# Varying an antibody Fv against the PH domain of Rho guanine nucleotide exchange factor 6

An arginine on a target loop met the antibody's light chain through packing, backbone hydrogen bonds and a salt bridge. It belonged to the PH domain of mouse Rho guanine nucleotide exchange factor 6, where the site also included a glutamate-rich stretch and a nonpolar patch. All structures and binding outcomes here were computed, and none was measured.

Target: DIKTLGNVIFMSQVVMQHGACEEKEERYFLLFSSVLIMLSASPRMSGFMYQGKIPIAGMVVNRLDEIEGSDCMFEITGSTVERIVVHCNNNQDFQEWMEQLNRLTK

Starting Fv: VH: QVQLVQSGAEVKKPGASVKVSCKASGYTSTDALMHWVRQAPGQGLEWMGRIYPKDGETKYAPRLQDRVTMTRDTSTSTVYMELSSLRSEDTAVYYCARRELSGRLYWGQGTTVTVSS VL: DVVMTQSPLSLPVTLGQPASISCKSSQSVVDFFGTNRLNWFQQRPGQSPRRLIYEASNLDSGVPDRFSGSGSGTDFTLKISRVEAEDVGVYYCMQRYVSPYTFGQGTRLEIK

Backbone model:
């Protein structure tokens, strides 16, 4: 349950690309100290659908904003995480994601 | 509301090429992929590939990779699918389909391509 | 390529009765997060395909509640609790886990 995870450190809408599934998908990322929760909007009901979680332990975050055409993008990898490319909506969200994720993963 | 309007029916001879257009109207995101799917008469659906209209990146079904080319014109919100070296088995209805980033899916009306000698 | 096998290929059903369509993939279509990358489509005569179910079990917008999807991994089922005349058409499953995306052969639903 979300209540046991503590306070939300940061949240925003992102566009995600996942490993073998190359489609771009809108997600809402909710960051907690131990885990990143992913939600999507429900097309039939108001509200959100749970889409998965990524533990912070073992997470590796790399900026991609130095690659042409990859502004406001980063990737999440690691021994326990399949590669995920994240497209932030704007630079402010991107910088906040980088700041918070770097603090949690070092 | 997004609408996808495709170009009209085509009749071609074997060995020719066909280029089908798909124009998106209404509110759309350039980050959404455009897919092409075809259906031979009385047969099932076959995914042909997709294009990312923002930068033109494509991925094609391996069976068609040597003959299919997808392009876009962002100024007119139009994507194109070109199939070369046509054979009689390429006779089909060709559909474009767009999956918006929200998850909503839209289909074009279909374009009949007939390949006959 | 992931092969999607549907059964039955022809499904005559009496109005008001349930219908069930099976789809089996040649390999798992479950992603890292546990999401089944499996869609169901309906194609009515003379029309473009219409998505009914996404991610194996979620009803798309505007799809009647008499449709449901279930299953995981390699075995999936589409059910119609009470078939109506408007349900006539061909039903396809499709995996969108790995490229190339592939469809089942289709199941033709008819009223008998």
């Amino acid at each position: 349950d979300i209540k046991t995870l503590g306070n939300v450190i940061f949240m925003s809408q992102v566009v995600m690309q996942h490993g073998a599934c190359e489609e771009k998908e809108e997600r809402y990322f909710l960051l907690f100290s131990s885990v990143l929760i992913m939600l999507s909007a429900s097309p039939r009901m108001s509200g959100f659908m749970y889409q998965g979680k990524i533990p912070i332990a073992g997470m590796v975050v790399n900026r991609l904003d130095e690659i042409e055409g990859s502004d406001c993008m980063f990737e999440i990898t690691g021994s326990t995480v399949e590669r995920i490319v994240v497209h932030c909506n704007n630079n402010q969200d991107f910088q906040e994601w980088m700041e918070q994720l770097n603090r949690l993963t070092k | 509301q997004v609408q996808l309007v495709q170009s009209g029916a085509e009749v071609k001879k074997p060995g020719a090429s066909v280029k089908v257009s798909c124009k998106a109207s209404g509110y759309t995101s350039t980050d959404a992929l455009m897919h092409w799917v075809r259906q031979a008469p009385g047969q099932g659906l076959e995914w042909m590939g997709r294009i990312y209209p923002k930068d033109g990146e494509t991925k094609y079904a391996p069976r068609l990779q040597d003959r299919v080319t997808m392009t876009r014109d962002t100024s007119t919100s139009t994507v194109y699918m070109e199939l070369s070296s046509l054979r009689s088995e390429d006779t089909a209805v060709y559909y474009c389909a767009r999956r918006e980033l929200s998850g909503r899916l839209y289909w074009g009306q279909g374009t009949t391509v007939t390949v006959s000698s | 390529d992931v092969v999607m096998t549907q059964s039955p290929l022809s499904l005559p059903v009496t109005l008001g009765q349930p219908a069930s369509i099976s789809c089996k993939s040649s390999q798992s279509v479950v992603d890292f997060f546990g999401t089944n990358r499996l869609n169901w489509f309906q194609q009515r005569p003379g029309q473009s395909p219409r998505r009914l179910i996404y991610e194996a079990s979620n009803l798309d917008s505007g799809v009647p509640d008499r449709f449901s999807g279930s299953g995981s991994g390699t075995d999936f089922t589409l059910k119609i609790s009470r078939v109506e005349a408007e349900d006539v058409g061909v039903y396809y499953c499709m995996q969108r886990y790995v490229s190339p995306y592939t469809f089942g052969q289709g199941t033709r639903l008819e009223i008998k």

Binder residues carry the prefix H: (heavy) or L: (light), and target residues carry none. Numbering is sequential along each chain. Each mutant was made from and compared with the template, the best design up to that point.

## H:Y52P + L:D31R

H:Y52 in CDR-H2 rested against K24, and L:D31 in CDR-L1 against the target's H18. With H:Y52P + L:D31R, the binder was predicted to grip the target far worse. No reliable pose emerged. Proline may have distorted its loop, or the long, positive arginine may have fitted poorly beside the histidine.

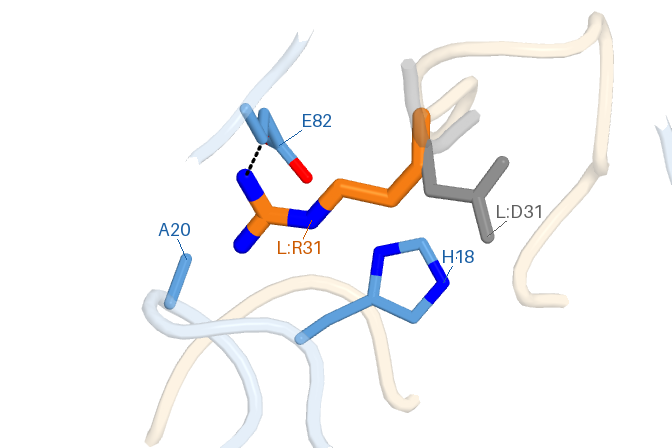
L:D31R near target H18, A20 and E82, with the old side chain gray, the new one orange and target residues blue. Throughout, dashed lines are the polar contacts of just the one model drawn; the text follows the consensus of the predictions, so the two can differ.

## H:R99E + L:R37S

H:R99 in CDR-H3 grazed E23 and E25. L:R37 in CDR-L1 touched C21 and formed a salt bridge with E25, close to the like-charged R27. Relative to the template, H:R99E + L:R37S made the modelled interaction far weaker. The binder could not be placed with confidence. Removing positive charges and setting a glutamate beside acidic residues plausibly caused repulsion.

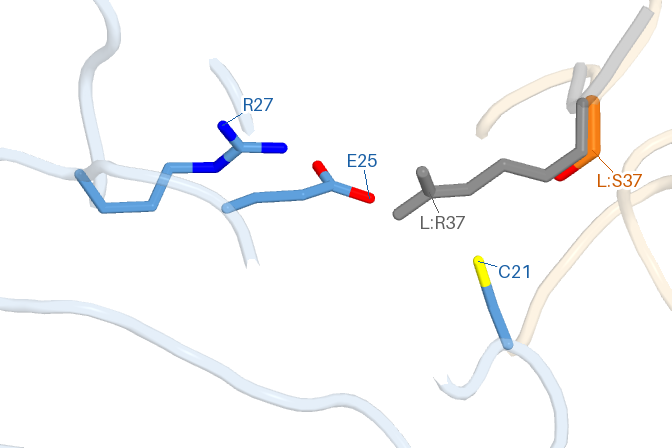
L:R37S, laid onto the template's pose, near target C21, E25 and R27.

## H:D31F

H:D31 in CDR-H1 had no lasting contact with the target. For H:D31F, the computed call was no difference. The ring reached Q13, V15 and N89, but H:L33 left E23 and L:Y97 left A20, so gains and losses may have cancelled.

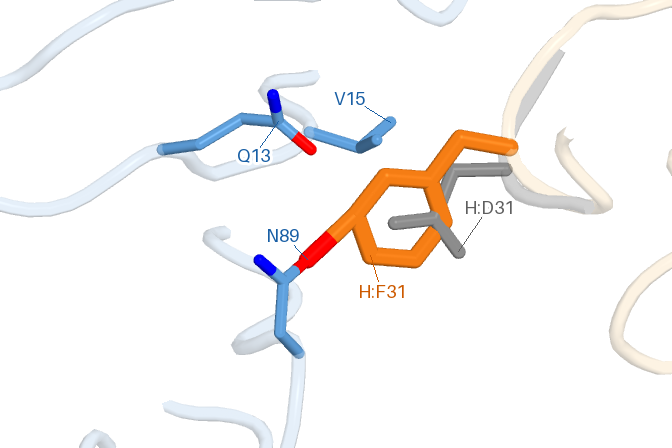
H:D31F near target Q13, V15 and N89, with the old binder laid onto the new pose.

## H:L101F

H:L101 in CDR-H3 lay against E26. The H:L101F change seemed to do nothing for predicted binding. Phenylalanine kept E26 and added Q13, V14 and V15, while packing on C21, E23 and I54 was lost elsewhere. The larger ring apparently rearranged the interface without improving it, and the starting design remained the template.

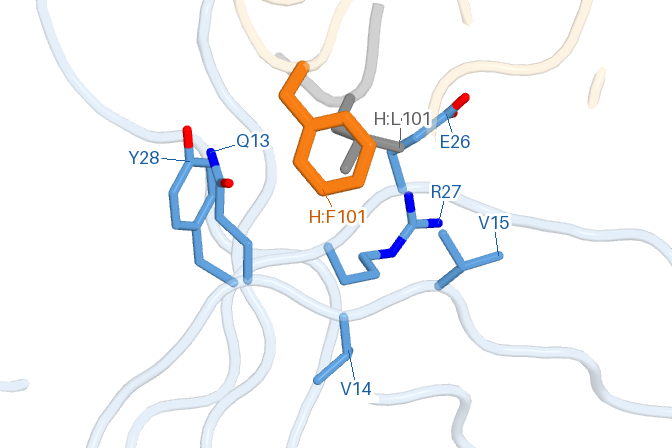
H:L101F near target Q13, V14, V15 and E26, with the old binder laid onto the new pose.

## H:M34I + L:N58I

H:M34 in CDR-H1 made no consistent target contact, while L:N58 in CDR-L2 touched M49. With H:M34I + L:N58I, the binder was predicted to grip far better, and this mutant became the template.

L:I58 covered both P43 and M49, a nonpolar surface that should suit isoleucine better than an amide. Elsewhere, H:R50 gained a salt bridge with E23 and L:Y101 reached C21, while H:K59 lost its bridge with E22. H:I34 stayed off the target but may have altered packing beneath its loop, so neither mutation could take sole credit.

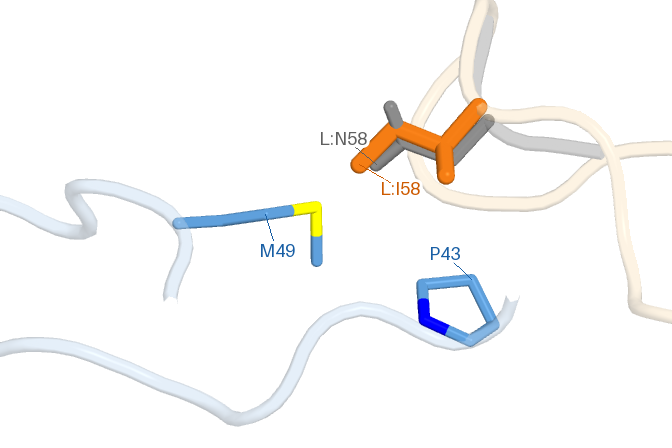
L:N58I near target P43 and M49.

## L:R37K

L:R37 still paired with E25 and sat near R27. Relative to the template, L:R37K made the computed interaction neither stronger nor weaker. Lysine reproduced both the salt bridge and the nearness to R27, suggesting that arginine's particular shape was unnecessary.

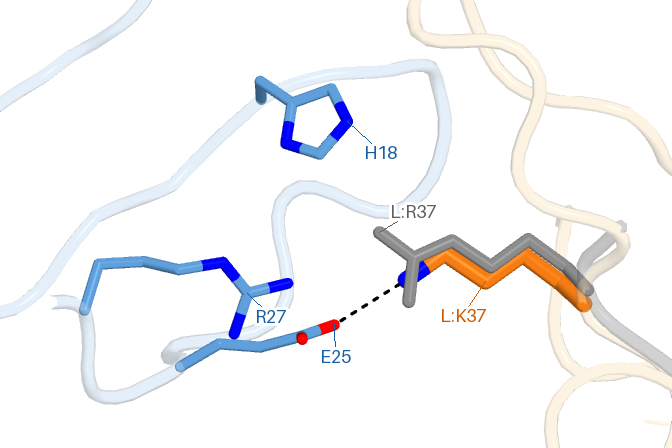
L:R37K near target H18, E25 and R27.

## L:F33M + L:D60S

L:F33 in CDR-L1 nestled among H18, M38, I54 and I84, and L:D60 in CDR-L2 made a backbone hydrogen bond to R44. For L:F33M + L:D60S, the predicted call was worse.

Methionine touched only M16 and M38. Serine preserved the backbone bond, although framework residue L:D65 lost its salt bridge with R44. A flexible chain probably filled the nonpolar patch less well than a broad ring.

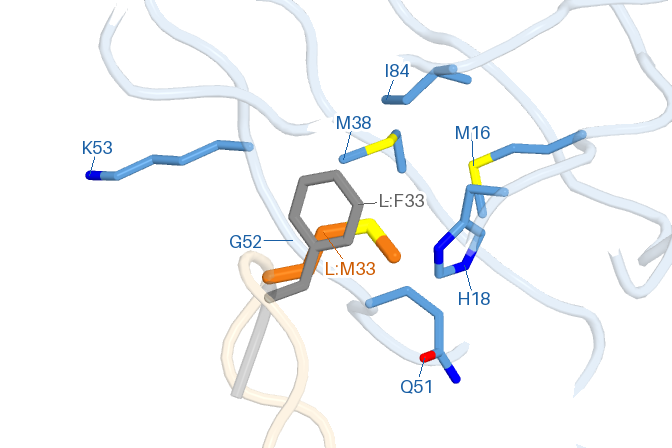
L:F33M near target M16, H18, M38 and I84.

## L:F33M + L:S61L

L:F33 occupied the same patch, while L:S61 in CDR-L2 only brushed P43 and R44. The L:F33M + L:S61L change seemed to hurt predicted binding.

Methionine reached M16, H18 and M38 but again missed I54 and I84, and leucine hardly met P43. The bridge between L:D65 and R44 was again lost. Two setbacks sharing L:F33M pointed toward the missing ring, although that mutation was never tested alone.

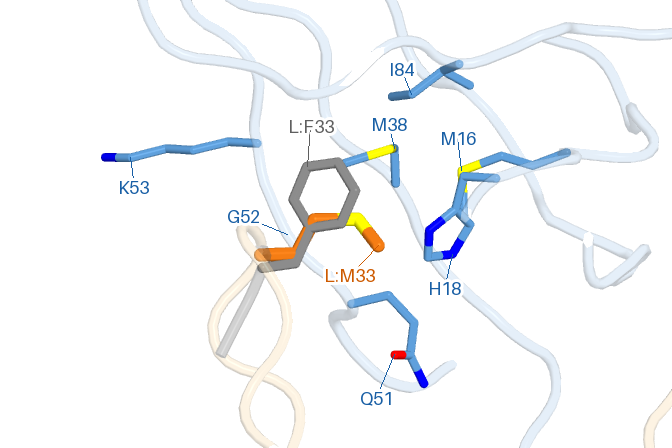
L:F33M beside target M16, H18, M38 and I84.

## H:G103N

H:G103 in CDR-H3 had no stable target contact. With H:G103N, the binder was expected to grip better, and the mutation joined the template.

Asparagine made no stable contact either. E23 exchanged its salt bridge with H:R50 for one with L:R96, and L:V98 left A20. These contacts did not clearly explain the gain, though replacing glycine may have restricted the loop's motion.

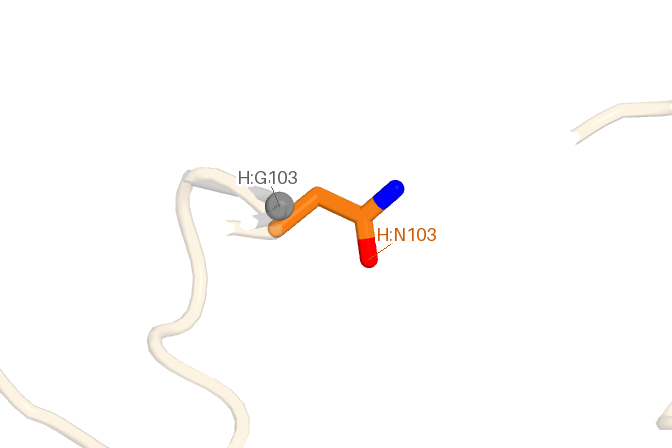
H:G103N, with no target residue close enough to be drawn.

## H:S102K + L:R96A

H:S102 in CDR-H3 skimmed E26, whereas L:R96 in CDR-L3 formed salt bridges with E23 and E25. Relative to the template, H:S102K + L:R96A made the predicted interaction far weaker.

Lysine gained a salt bridge with E26, but alanine merely grazed C21. The likeliest reading was that positive charge mattered at L:96, between the glutamates, and that a new pairing elsewhere could not replace it.

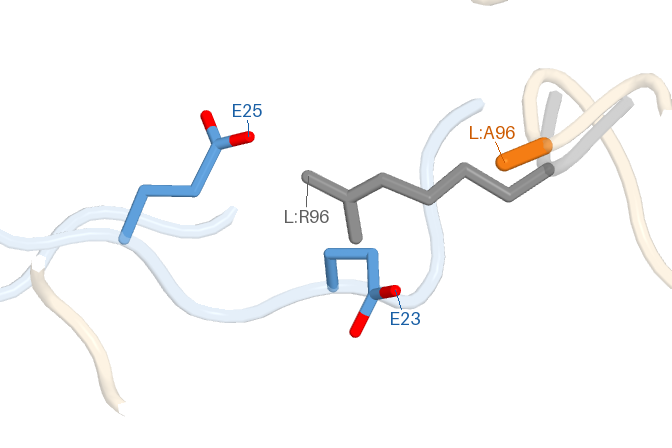
L:R96A near target E23 and E25.

## L:F33H + L:R37Q

L:F33 lay against H18, M38, I54 and I84. L:R37 paired with E25 and now also hydrogen-bonded to H18. For L:F33H + L:R37Q, the modelled call was worse.

Histidine retained only M38, and glutamine had no lasting contact. A smaller, more polar ring probably suited the nonpolar patch poorly, but this pair alone could not separate the two effects.

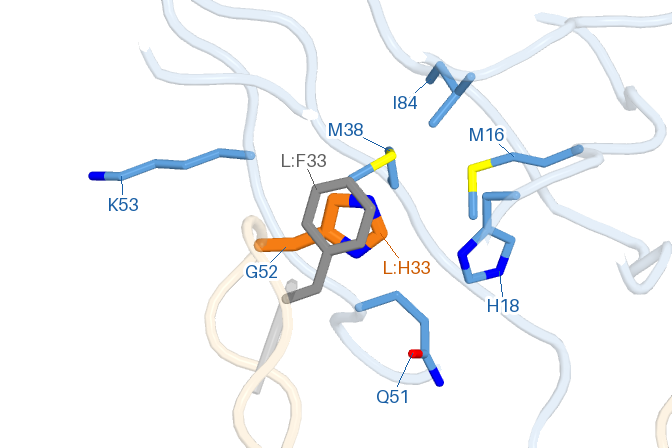
L:F33H near target H18, M38 and I84.

## L:R37S

Serine was next tried alone in place of L:R37, the partner of H18 and E25. The L:R37S change seemed to leave predicted binding about where it was.

Serine held no regular contact, and L:D31 stopped packing against H18. Relief from repulsion by R27 may have offset the lost bonds. This cast suspicion on L:F33H in the previous mutant and, less directly because the template had changed, on H:R99E earlier.

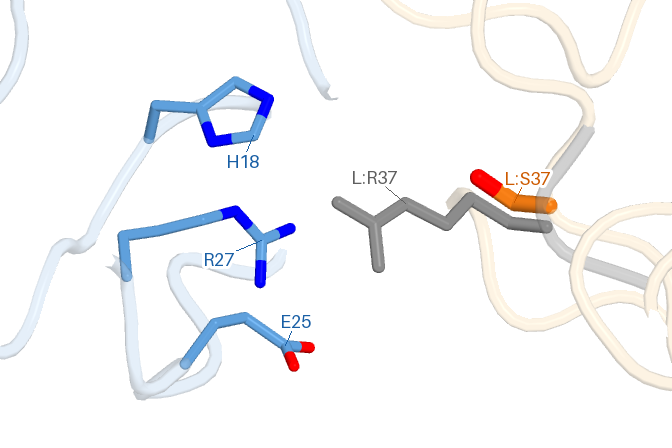
L:R37S near target H18, E25 and R27.

## L:F32L + L:I58F

L:F32 in CDR-L1 rested on V81 and E82, and L:I58 on P43 and M49. With L:F32L + L:I58F, the binder was computed to grip worse.

Leucine kept only V81, and phenylalanine only M49. Both positions stayed hydrophobic, so shape probably mattered at one or both.

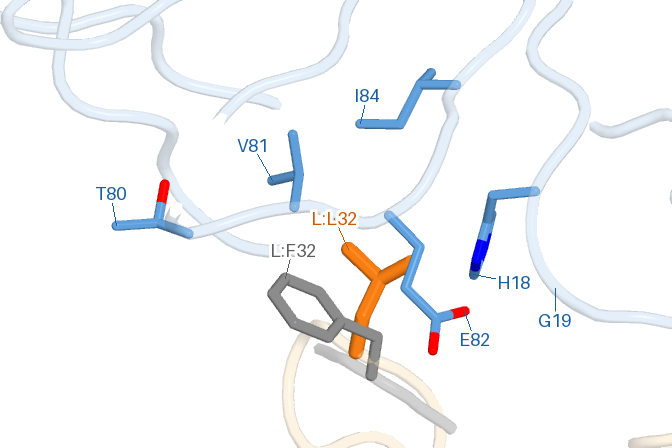
L:F32L near target T80, V81 and E82.

## L:E55L + L:I58V

L:E55 in CDR-L2 scarcely reached Q51, while L:I58 spanned P43 and M49. Relative to the template, L:E55L + L:I58V made the modelled interaction neither stronger nor weaker.

Leucine remained marginal, valine kept both partners, and H:R50 regained its bridge with E23. A smaller branched side chain appeared sufficient at L:58.

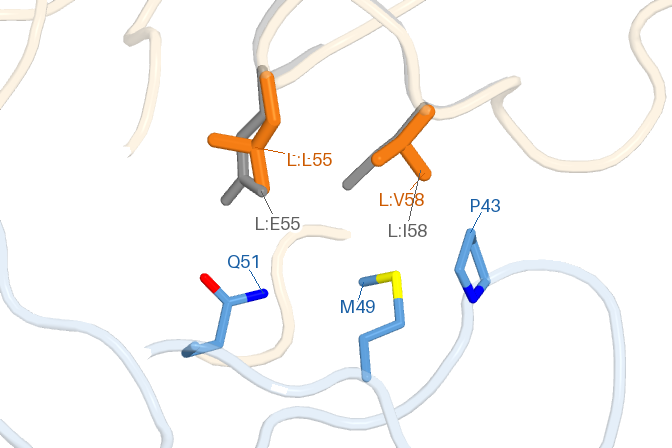
L:E55L + L:I58V near target P43, M49 and Q51.

## L:Y101I

L:Y101 in CDR-L3 pressed against C21 and E23 and hydrogen-bonded to the latter. For L:Y101I, the computed call was worse.

Isoleucine only brushed those residues, and new contacts from H:K59 to E22 and L:S99 to C21 did not compensate. Tyrosine's reach and its hydroxyl, which can donate a hydrogen bond to a carboxylate, probably suited this acidic loop.

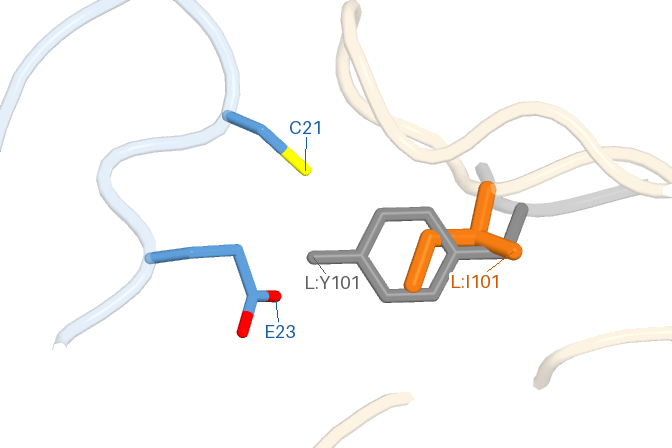
L:Y101I near target C21 and E23.

## L:F32K

The ring of L:F32 lay across V81 and E82. The L:F32K change seemed to hurt predicted binding severely.

There was no trustworthy pose to inspect. Although lysine might have paired with E82, the result suggested that this loop offered mainly a packing surface, better matched by a flat ring.

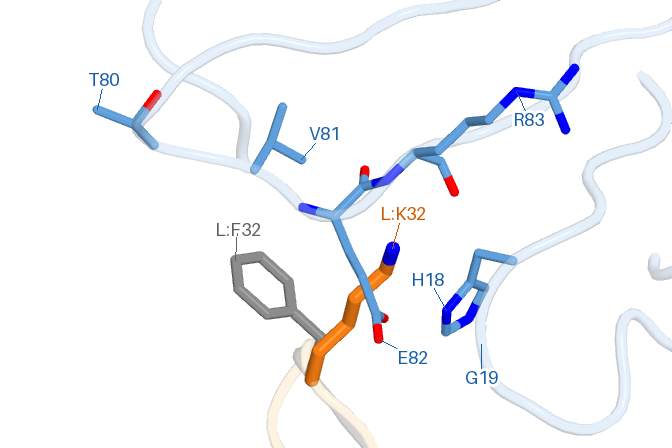
L:F32K, laid onto the template's pose, near target T80, V81 and E82.

## H:L33Y + L:R37Y

H:L33 in CDR-H1 made only glancing contact with K24, while L:R37 bonded to H18 and E25 near R27. With H:L33Y + L:R37Y, the binder was predicted to grip better, and both mutations entered the template.

H:Y33 lay along E23 and K24 and hydrogen-bonded to the K24 backbone. H:R50 engaged E23 and the C21 backbone, although H:E57 lost a salt bridge with K24. L:Y37 just skimmed H18 and E25. Because L:37 had tolerated lysine and serine, H:Y33 was the likelier contributor, but it was not tested alone.

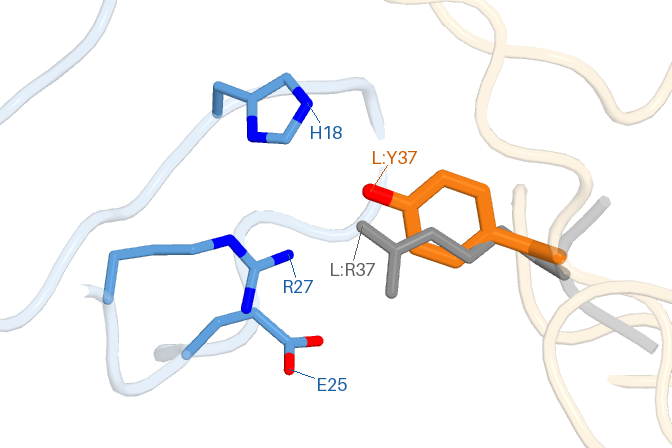
L:R37Y near target H18, E25 and R27.

## L:S61F

L:S61 sat at the fringe of P43 and R44. Relative to the template, L:S61F made the predicted interaction neither stronger nor weaker, and it was not kept. Phenylalanine also only grazed them, suggesting that this position was poorly placed to use extra bulk.

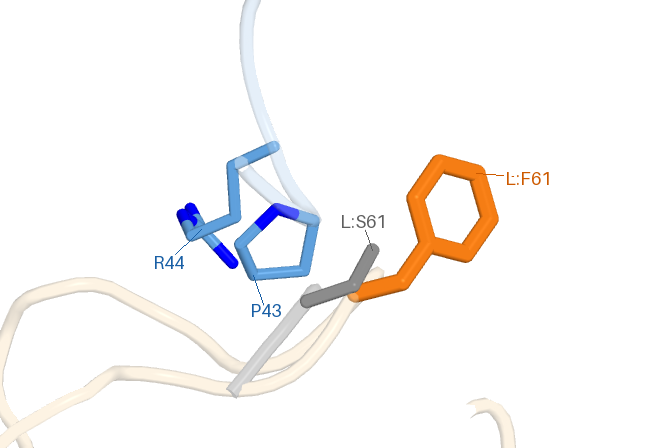
L:S61F near target P43 and R44.

## The resulting design

The best design carried H:L33Y + H:M34I + H:G103N + L:R37Y + L:N58I. It was predicted to bind far better than the start, with a confidently modelled interface.

Final Fv: VH: QVQLVQSGAEVKKPGASVKVSCKASGYTSTDAYIHWVRQAPGQGLEWMGRIYPKDGETKYAPRLQDRVTMTRDTSTSTVYMELSSLRSEDTAVYYCARRELSNRLYWGQGTTVTVSS VL: DVVMTQSPLSLPVTLGQPASISCKSSQSVVDFFGTNYLNWFQQRPGQSPRRLIYEASILDSGVPDRFSGSGSGTDFTLKISRVEAEDVGVYYCMQRYVSPYTFGQGTRLEIK

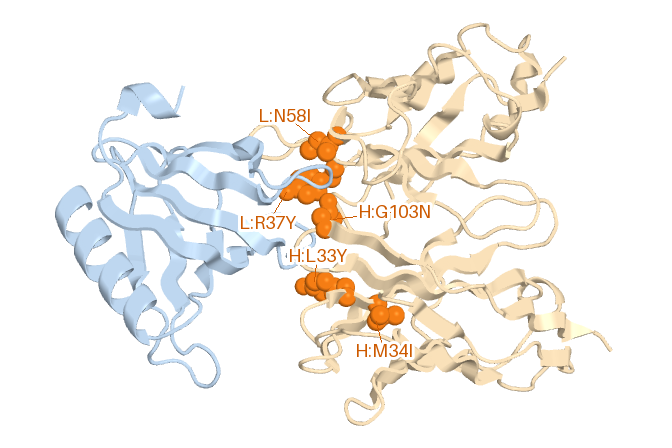
The whole final complex, with the target pale blue, the binder pale orange and side chains that differ from the start as orange spheres.

## What this target wanted from a binder

On the nonpolar surfaces, the predictions favored phenylalanine at L:32 against T80 and V81, and at L:33 among H18, M38, I54 and I84. Over P43 and M49, they favored isoleucine or valine at L:58. The target's R44 was held by L:L59, the backbone bonds of L:D60 and L:V63, and the charge of L:D65, though their importance was never isolated.

Around E23 and E25, the favored design kept arginines at L:96 and H:99, supported by H:R50, with tyrosines at L:101 and H:33 supplying packing and hydrogen bonds. Away from direct contact, asparagine was preferred to glycine at H:103. L:37 tolerated losing its salt bridge, while phenylalanine at H:31, H:101 or L:61 brought no predicted gain.

The predictions argued most directly against lysine at L:32 and isoleucine at L:101. On the less certain evidence of paired mutations, they also disfavored replacing L:F33, removing the positive charge at L:96 or H:99, and combining proline at H:52 with arginine at L:31.